# Exploring the interface between a minibinder and a DUF1367 protein

The target is a bacterial protein of the DUF1367 family, or possibly one domain of it.

Target sequence: MRFIAQKHLGTLRPTDEAGQEALRKLGNGELVTVELRKSRNIKHHRLFWALMTIVHQNLDHERYPTVEELTAAIKIAAGLRTRIELPNGEVGFIPGSIAFHKMDQTAFSEFYDRVCDLIAKHFLPGVESEALKDEVEIMCGMKVI

The binder is a helical miniprotein of 73 residues.

Starting sequence: MTKTERQEQSVKNGLDKVRDKAEIKDLSKESSRNELYFLNILRKSVKKMDFLDAEELMRQIDEYEEILLKKIQ

This is the structural model for those sequences.
């Protein structure tokens, strides 16, 4: 589960409804493991995760039970990955991080286009890539119809 | 089976999943909004493609949209 938060008075507060809902599911005093990453491009982060959420919700969950598993597969397929050697000598991959690669606007646009093309070609055939991009931007409040 | 026929069948399968979600009585508002965005993606896709059943697909999209809109009120 991932959401954007901001530091406020020594605490982290969610900035969106998904984050607020995630907190409402926690009980008082419940322990959680937290991973913090500084977001250098919050718009890119919002676009990518909105896209993963919509796609995941509309796929069969047998192959990709969680949005995190779908995201990992898409990142690896789009070339955002690190090669590793497995104990049996075979090659495996670890999905990369958008924040860790310090993508500028051009690099992100190219990556995002590849992801949308992968979705239209292999995950949701018949979905048109530009329609996917347009609607996710509307969903994130970044485009006016 | 041609490329277009496979794409059309995939859209039909996707609409079947949206229908199943629209039939869920307690579907969350967030899930309902996400399906509405997905329906808009399908609508734009159907308008661009030369699908044999385009009129029926558009009718189904409109039907499921109406159901989902009531869930977010």
């Amino acid at each position: 589960m991932r959401f954007i938060a901001q530091k406020h008075l020594g605490t982290l507060r969610p900035t969106d409804e998904a984050g607020q809902e995630a907190l409402r599911k926690l009980g008082n005093g419940e322990l959680v493991t937290v991973e913090l990453r500084k977001s250098r491009n919050i718009k890119h982060h919002r676009l990518f995760w909105a896209l993963m959420t919509i796609v995941h919700q509309n796929l069969d969950h047998e192959r990709y039970p969680t949005v995190e598993e779908l995201t990992a597969a898409i990142k690896i397929a789009a070339g955002l990955r690190t090669r590793i050697e497995l104990p049996n000598g075979e090659v495996g991959f670890i999905p990369g991080s958008i924040a860790f690669h310090k993508m500028d606007q051009t690099a992100f646009s190219e990556f995002y286009d590849r992801v949308c093309d992968l979705i239209a070609k292999h995950f949701l055939p018949g979905v048109e890539s530009e329609a996917l991009k347009d609607e996710v931007e509307i969903m994130c409040g970044m485009k006016v119809i | 089976m041609t490329k277009t026929e496979r794409q059309e069948q995939s859209v039909k399968n996707g609409l079947d999943k949206v229908r199943d979600k629209a039939e869920i009585k307690d579907l969350s508002k967030e899930s309902s909004r996400n399906e509405l965005y997905f329906l808009n993606i399908l609508r734009k896709s159907v308008k661009k493609m030369d699908f044999l059943d385009a009129e029926e697909l558009m009718r189904q999209i409109d039907e499921y949209e109406e159901i989902l809109l009531k869930k977010i009120q």

The site spans a target helix bearing I54, Q57 and N58, a loop from L124 to E128, and the following helix, which carries A131, L132, E135 and M139. The binder meets it with its first two helices. All structures and effects described here come from computer prediction, not measurement, and real binding may differ.

Each variant is built on the running best, initially the starting design, and compared with it.

## 1. N34A/E35D

Both residues sit in binder helix 2, where N34 hydrogen-bonds to target Q57 and E35 to target Q57 and N58. The thing to know about N34A/E35D is that it greatly weakens the predicted interaction.

The binder no longer settles into a reliable position. Alanine's side chain cannot hydrogen-bond and aspartate has less reach than glutamate, so either could be responsible. The starting design stays.

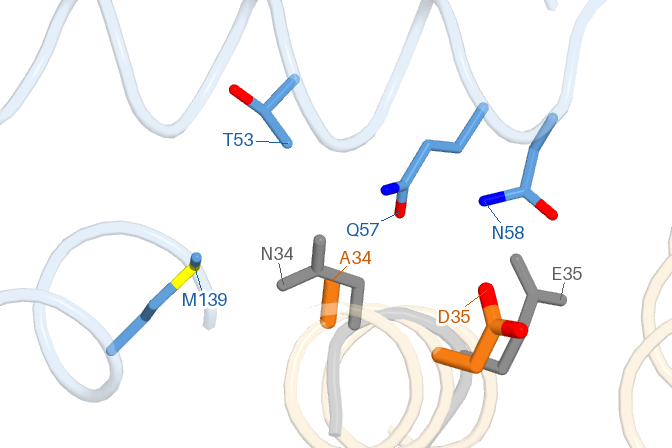
N34A/E35D near target Q57 and N58, with old side chains in gray, new ones in orange and target residues in blue. Here and below, any dashes link polar atoms that lie close in one sampled model; only those that persist from model to model count as bonds in the text.

## 2. K17R/E35V

K17, in binder helix 1, grazes target N58 and D60, while E35 bonds to target Q57 and N58. Predicted affinity declines from the running best, which is kept.

R17 is as peripheral as the lysine was. V35 makes no lasting contact, and binder S31 loses its backbone hydrogen bond to target Q57. The missing polar contacts are the likelier cause, though the mutations are not separated.

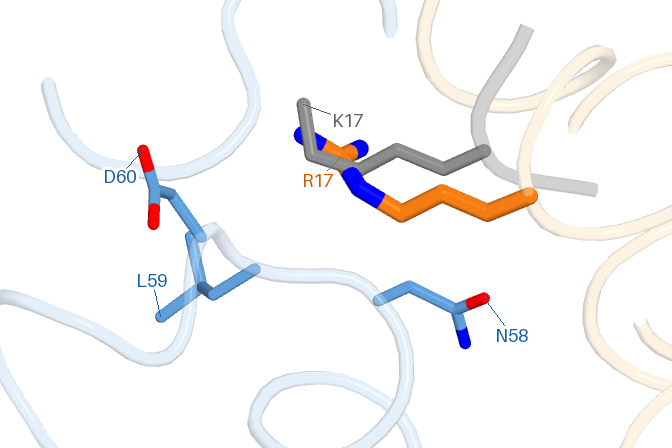
K17R beside target N58, L59 and D60.

## 3. Y37H/S45D

In binder helix 2, Y37 lies against target E135 and M139. S45 rests on target V127 and E128 and hydrogen-bonds to the E128 backbone. Under Y37H/S45D, modelled binding is much worse, and the pair is dropped.

No dependable complex emerges. One possible reason is that D45 puts a negative charge beside target E128.

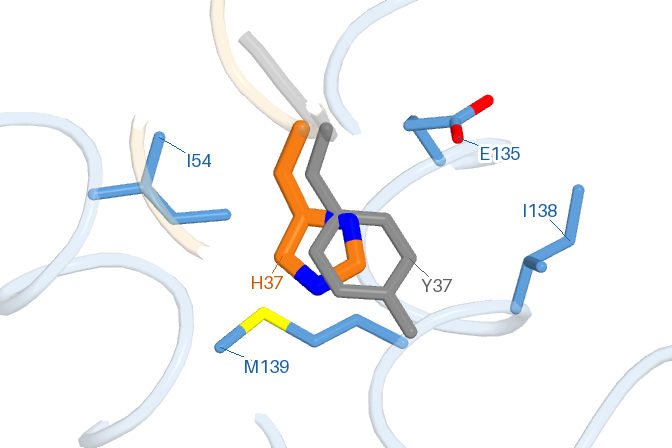
Y37H overlaid on the earlier design's pose, with target I54, E135, I138 and M139.

## 4. I41K

I41, in binder helix 2, nestles among target V127, A131, L132 and E135. With I41K in place, the binder is expected to bind far less well.

Its placement becomes uncertain. Lysine might seem a good partner for target E135, but the rest of this patch is nonpolar, and burying a charge there probably costs too much. I41 stays.

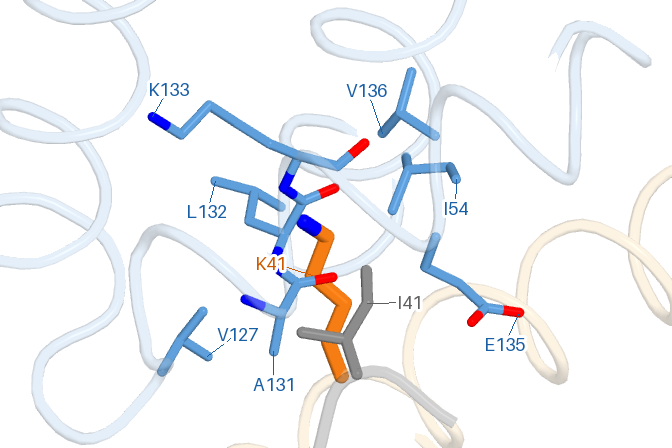
I41K overlaid on the earlier design's pose, among target V127, A131, L132 and E135.

## 5. K17I/E35N

Binder K17 only brushes target N58 and D60, whereas E35 hydrogen-bonds to target Q57 and N58. This pair sharply weakens the predicted interaction and is set aside.

There is no trustworthy pose to inspect. Asparagine is polar but shorter than glutamate and uncharged, so it may fail to reproduce those bonds. K17I could also contribute.

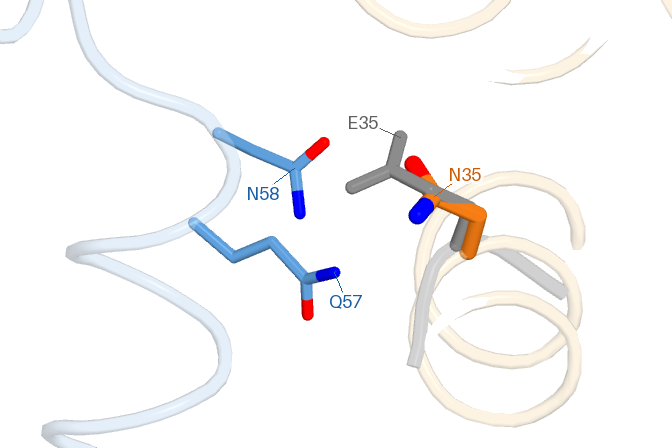
E35N beside target Q57 and N58.

## 6. V18A/K44P

V18, in binder helix 1, lightly touches target N58. K44, in helix 2, leans on target A131 and forms a salt bridge with E135. Predicted affinity falls far below the running best, which stands.

The model cannot place the binder with confidence. Proline is the natural suspect, since it removes the charge and tends to disrupt helices, but V18A is not tested alone.

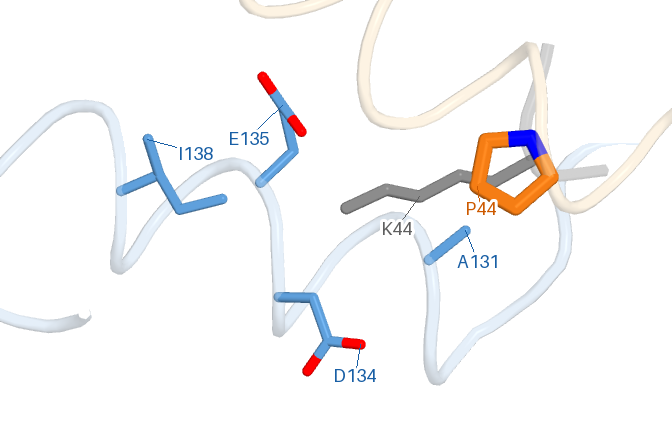
K44P overlaid on the earlier design's pose, with target A131, D134, E135 and I138.

## 7. Y37W

Binder Y37 rests its ring on target E135 and M139. Under Y37W, computed binding is much worse, so tyrosine stays.

No clear binding arrangement remains. Tryptophan preserves aromatic character, but its larger double ring may not fit against the target helix.

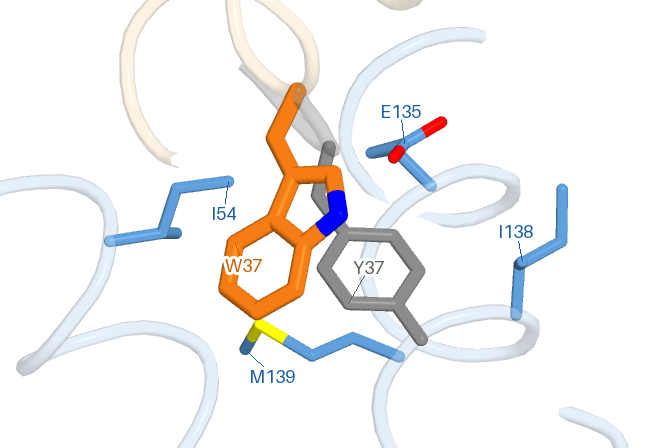
Y37W with target I54, E135, I138 and M139.

## 8. F38V/I41L

These helix 2 residues form the binder's hydrophobic center. F38 contacts target I54, N58 and L124, and I41 contacts target V127, A131, L132 and E135. With F38V/I41L in place, expected binding is far weaker, and neither mutation is kept.

The pose is unreliable even though both replacements are nonpolar. Valine is much smaller than phenylalanine and leucine branches differently from isoleucine, suggesting that size or shape matters at one or both positions.

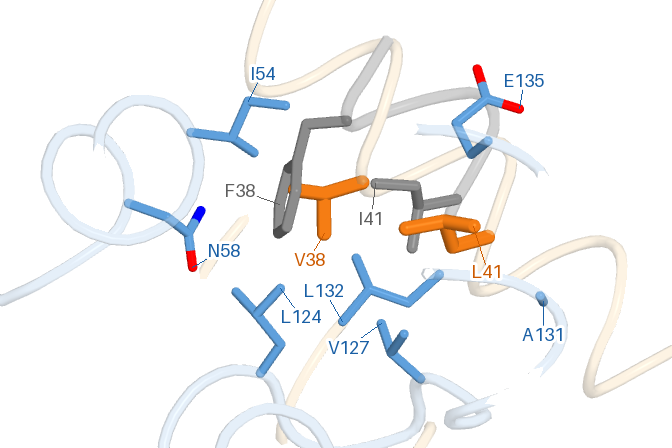
F38V/I41L facing target I54, N58, L124, V127, A131, L132 and E135.

## 9. V11T

V11, in binder helix 1, sits against target G126. The thing to know about V11T is that it greatly weakens the predicted interaction.

The binder loses its well-defined placement. Threonine is nearly valine's shape, with a hydroxyl replacing a methyl, so this spot may need a nonpolar surface. The modest original contact hardly explains so large an effect. V11 stays.

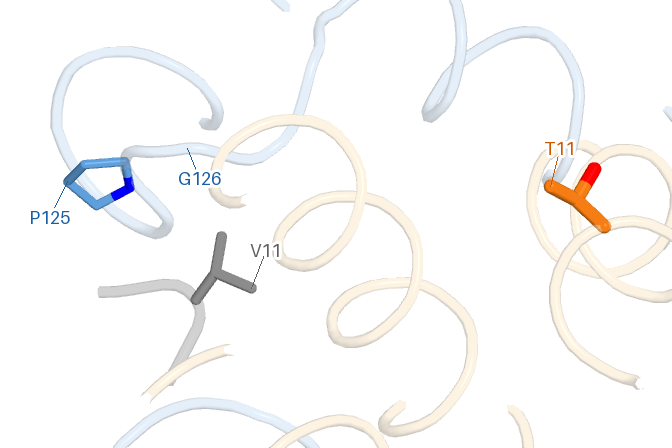
V11T overlaid on the earlier design's pose, beside target P125 and G126.

## 10. E35A

This time binder E35, the hydrogen-bond partner of target Q57 and N58, changes alone. Predicted affinity drops steeply from the running best, so glutamate stays.

No convincing pose survives. This isolates the importance of E35, and with the aspartate, valine and asparagine variants it suggests that both reach and polar chemistry matter.

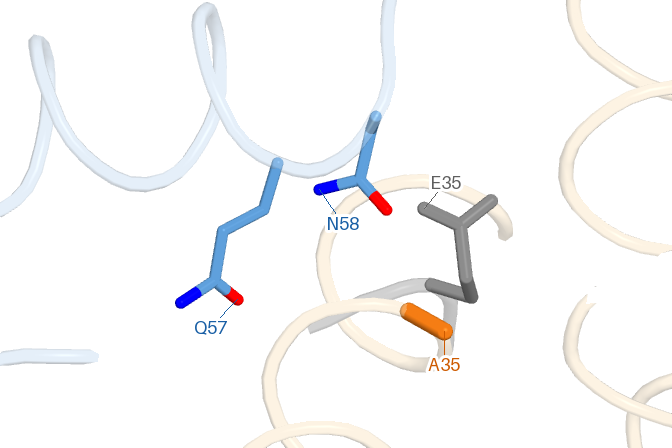
E35A beside target Q57 and N58.

## 11. K17N/Y37S

Binder K17 skims target N58 and D60, and Y37 covers target E135 and M139. Under K17N/Y37S, modelled binding is worse, and the starting design remains the running best.

N17 gains hydrogen bonds to target N58 and the Q57 backbone. However, S37 no longer reaches target M139, and binder K44 loses its salt bridge to target E135. These losses may outweigh the new bonds.

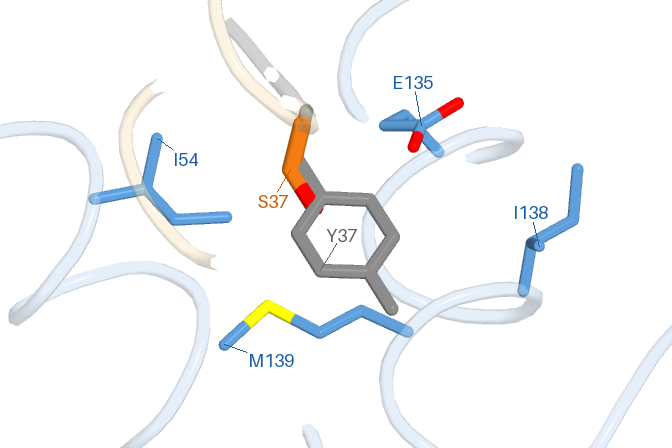
Y37S with target I54, E135, I138 and M139.

## 12. S10G/M49N

S10, in binder helix 1, touches target P125 and hydrogen-bonds to its backbone. M49, in the loop after helix 2, has only glancing contact with target G126. With S10G/M49N in place, the binder is expected to bind better, and this becomes the running best.

G10 gives up the serine's bond, but N49 and binder Q7 both gain hydrogen bonds to target E128. Binder S45 shifts its bond from the backbone of target E128 to that of G126. Better polar pairing along this loop plausibly explains the gain, though neither mutation can take sole credit.

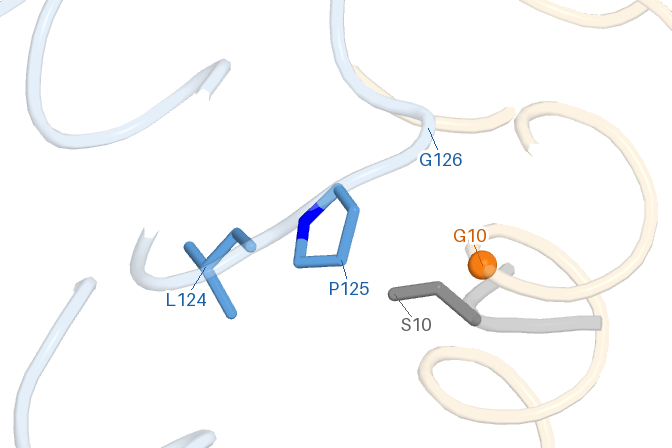
S10G beside target L124, P125 and G126.

## 13. G14Q/Y37H

G14, in binder helix 1, has no persistent target contact. Y37 now lies against target E135, I138 and M139. Together, G14Q/Y37H strengthen the predicted interaction, and both are carried forward.

Q14 reaches the backbone of target P125 with a hydrogen bond, and glutamine also suits a helix better than glycine does. H37 keeps a ring against target E135 and M139 while adding a hydrogen bond to E135. Either mutation could drive the gain. Histidine is evidently acceptable in this setting, which points suspicion at S45D in variant 3.

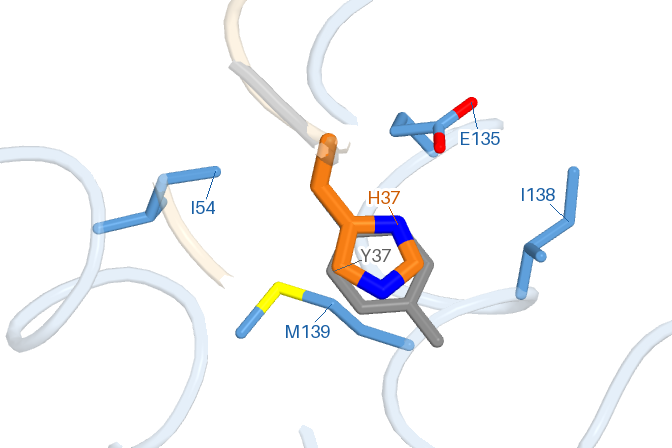
Y37H with target I54, E135, I138 and M139.

## 14. S45V

Binder S45 now hydrogen-bonds to the backbone of target G126 and E128. With S45V, predicted affinity improves, giving a new running best.

Valine gives up those bonds and presses against target V127 and E128. Elsewhere, binder Q7 gains a bond to the target G126 backbone, while binder F38 loses contact with target L124. A small nonpolar side chain probably suits the surface of V127 better than a hydroxyl does.

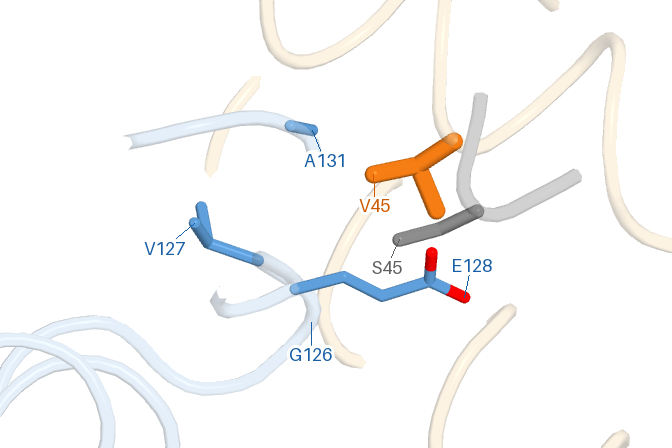
S45V among target G126, V127, E128 and A131.

## 15. G10A

Binder G10 makes only faint contact with target P125 and G126. Under G10A, computed binding is essentially unaffected, so the running best keeps glycine.

The new methyl rests on target P125. There seems to be room for it, but little to gain.

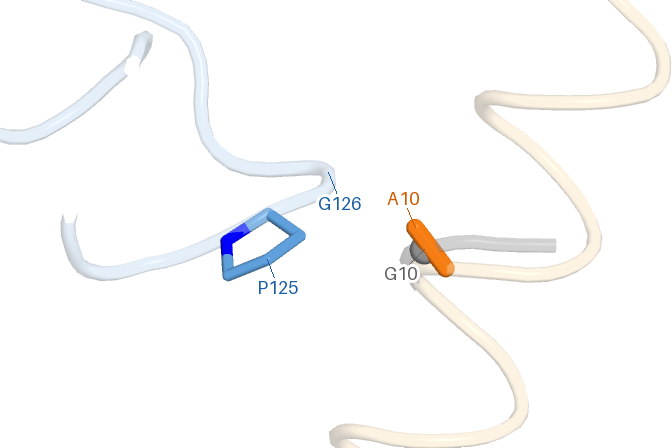
G10A beside target P125 and G126.

## 16. I41R/N49G

Binder I41 occupies the patch around target V127, A131 and L132, and N49 hydrogen-bonds to target E128. With I41R/N49G in place, expected binding is far weaker, and the pair is discarded.

The complex is again poorly defined. As with lysine, a charge at position 41 probably conflicts with the nonpolar patch. Removing the N49 side chain may add to the damage.

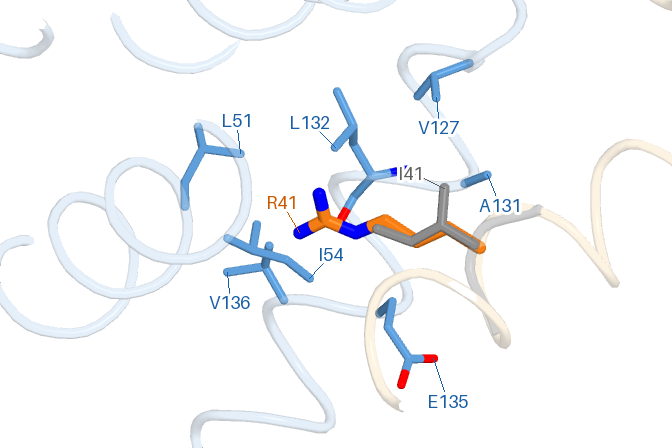
I41R overlaid on the earlier design's pose, among target I54, V127, A131, L132 and E135.

## 17. E30A/N49H

E30, in binder helix 2, sits near the similarly charged target E21, and N49 bonds to target E128. This pair leaves the predicted interaction about the same and is not adopted.

A30 removes the like-charge pairing. H49 preserves the hydrogen bond and also leans on target E128, while binder V45 loses contact with target V127. These changes may each be small, or they may cancel.

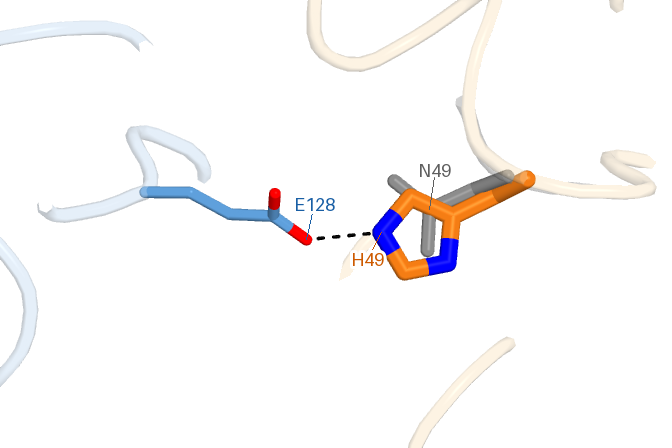
N49H beside target E128.

## 18. G10E/V18H

In binder helix 1, G10 lies lightly against target P125 and G126, and V18 now has no stable target contact. Predicted affinity declines from the running best, which is retained.

E10 contacts target P125, H18 grazes target N58, and binder K21 no longer rests against target Q57. Neither new side chain gains a polar partner on the target, but the contacts do not clearly explain the decline.

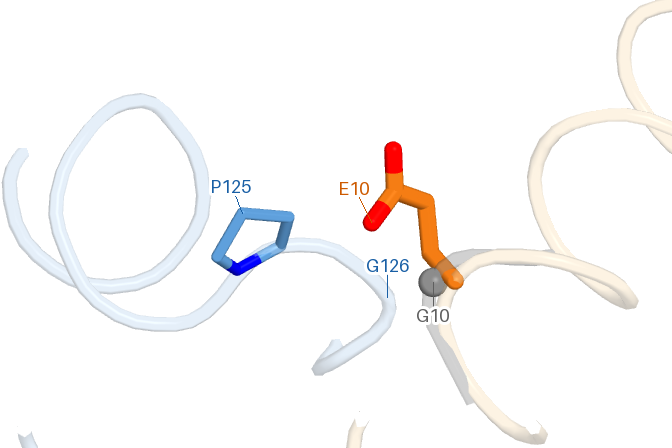
G10E beside target P125 and G126.

## The overall best

Variant 14, carrying S10G/G14Q/Y37H/S45V/M49N, is the best design. It is predicted to bind far better than the start, with a confidently modelled interface.

Final sequence: MTKTERQEQGVKNQLDKVRDKAEIKDLSKESSRNELHFLNILRKVVKKNDFLDAEELMRQIDEYEEILLKKIQ

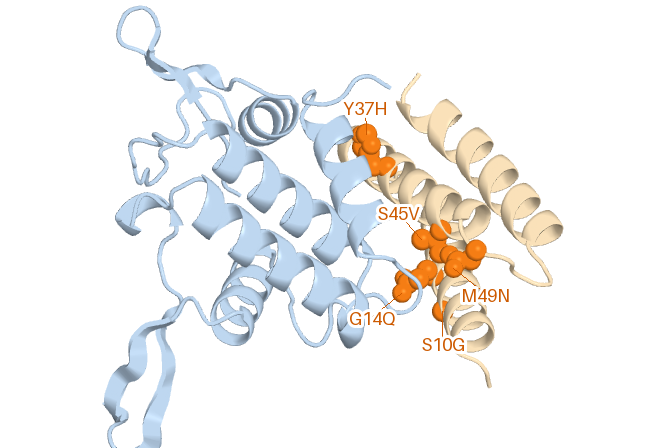
The final complex, with the target in pale blue, the binder in pale orange and side chains that differ from the start as orange spheres.

## What this target wants

The predictions favor a nonpolar center on binder helix 2: isoleucine at 41 against target V127, A131 and L132, with valine at 45 and phenylalanine retained at 38. In helix 1, they favor valine at 11 over target G126 and a small residue at 10.

Around that center, they favor polar side chains that reach their partners. Binder E35 bonds to target Q57 and N58, supported at Q57 by binder K21, S31 and N34. Binder H37, N40 and K44 engage target E135. Binder Q7, K48 and N49 meet target E128, and binder Q14 reaches the target P125 backbone.

The clearest things to avoid, according to the predictions, are a positive charge at binder position 41, tryptophan at 37, threonine at 11 and loss of the glutamate at 35. Proline at 44, aspartate at 45 and valine at 38 also look unfavorable, though each appears only alongside another mutation.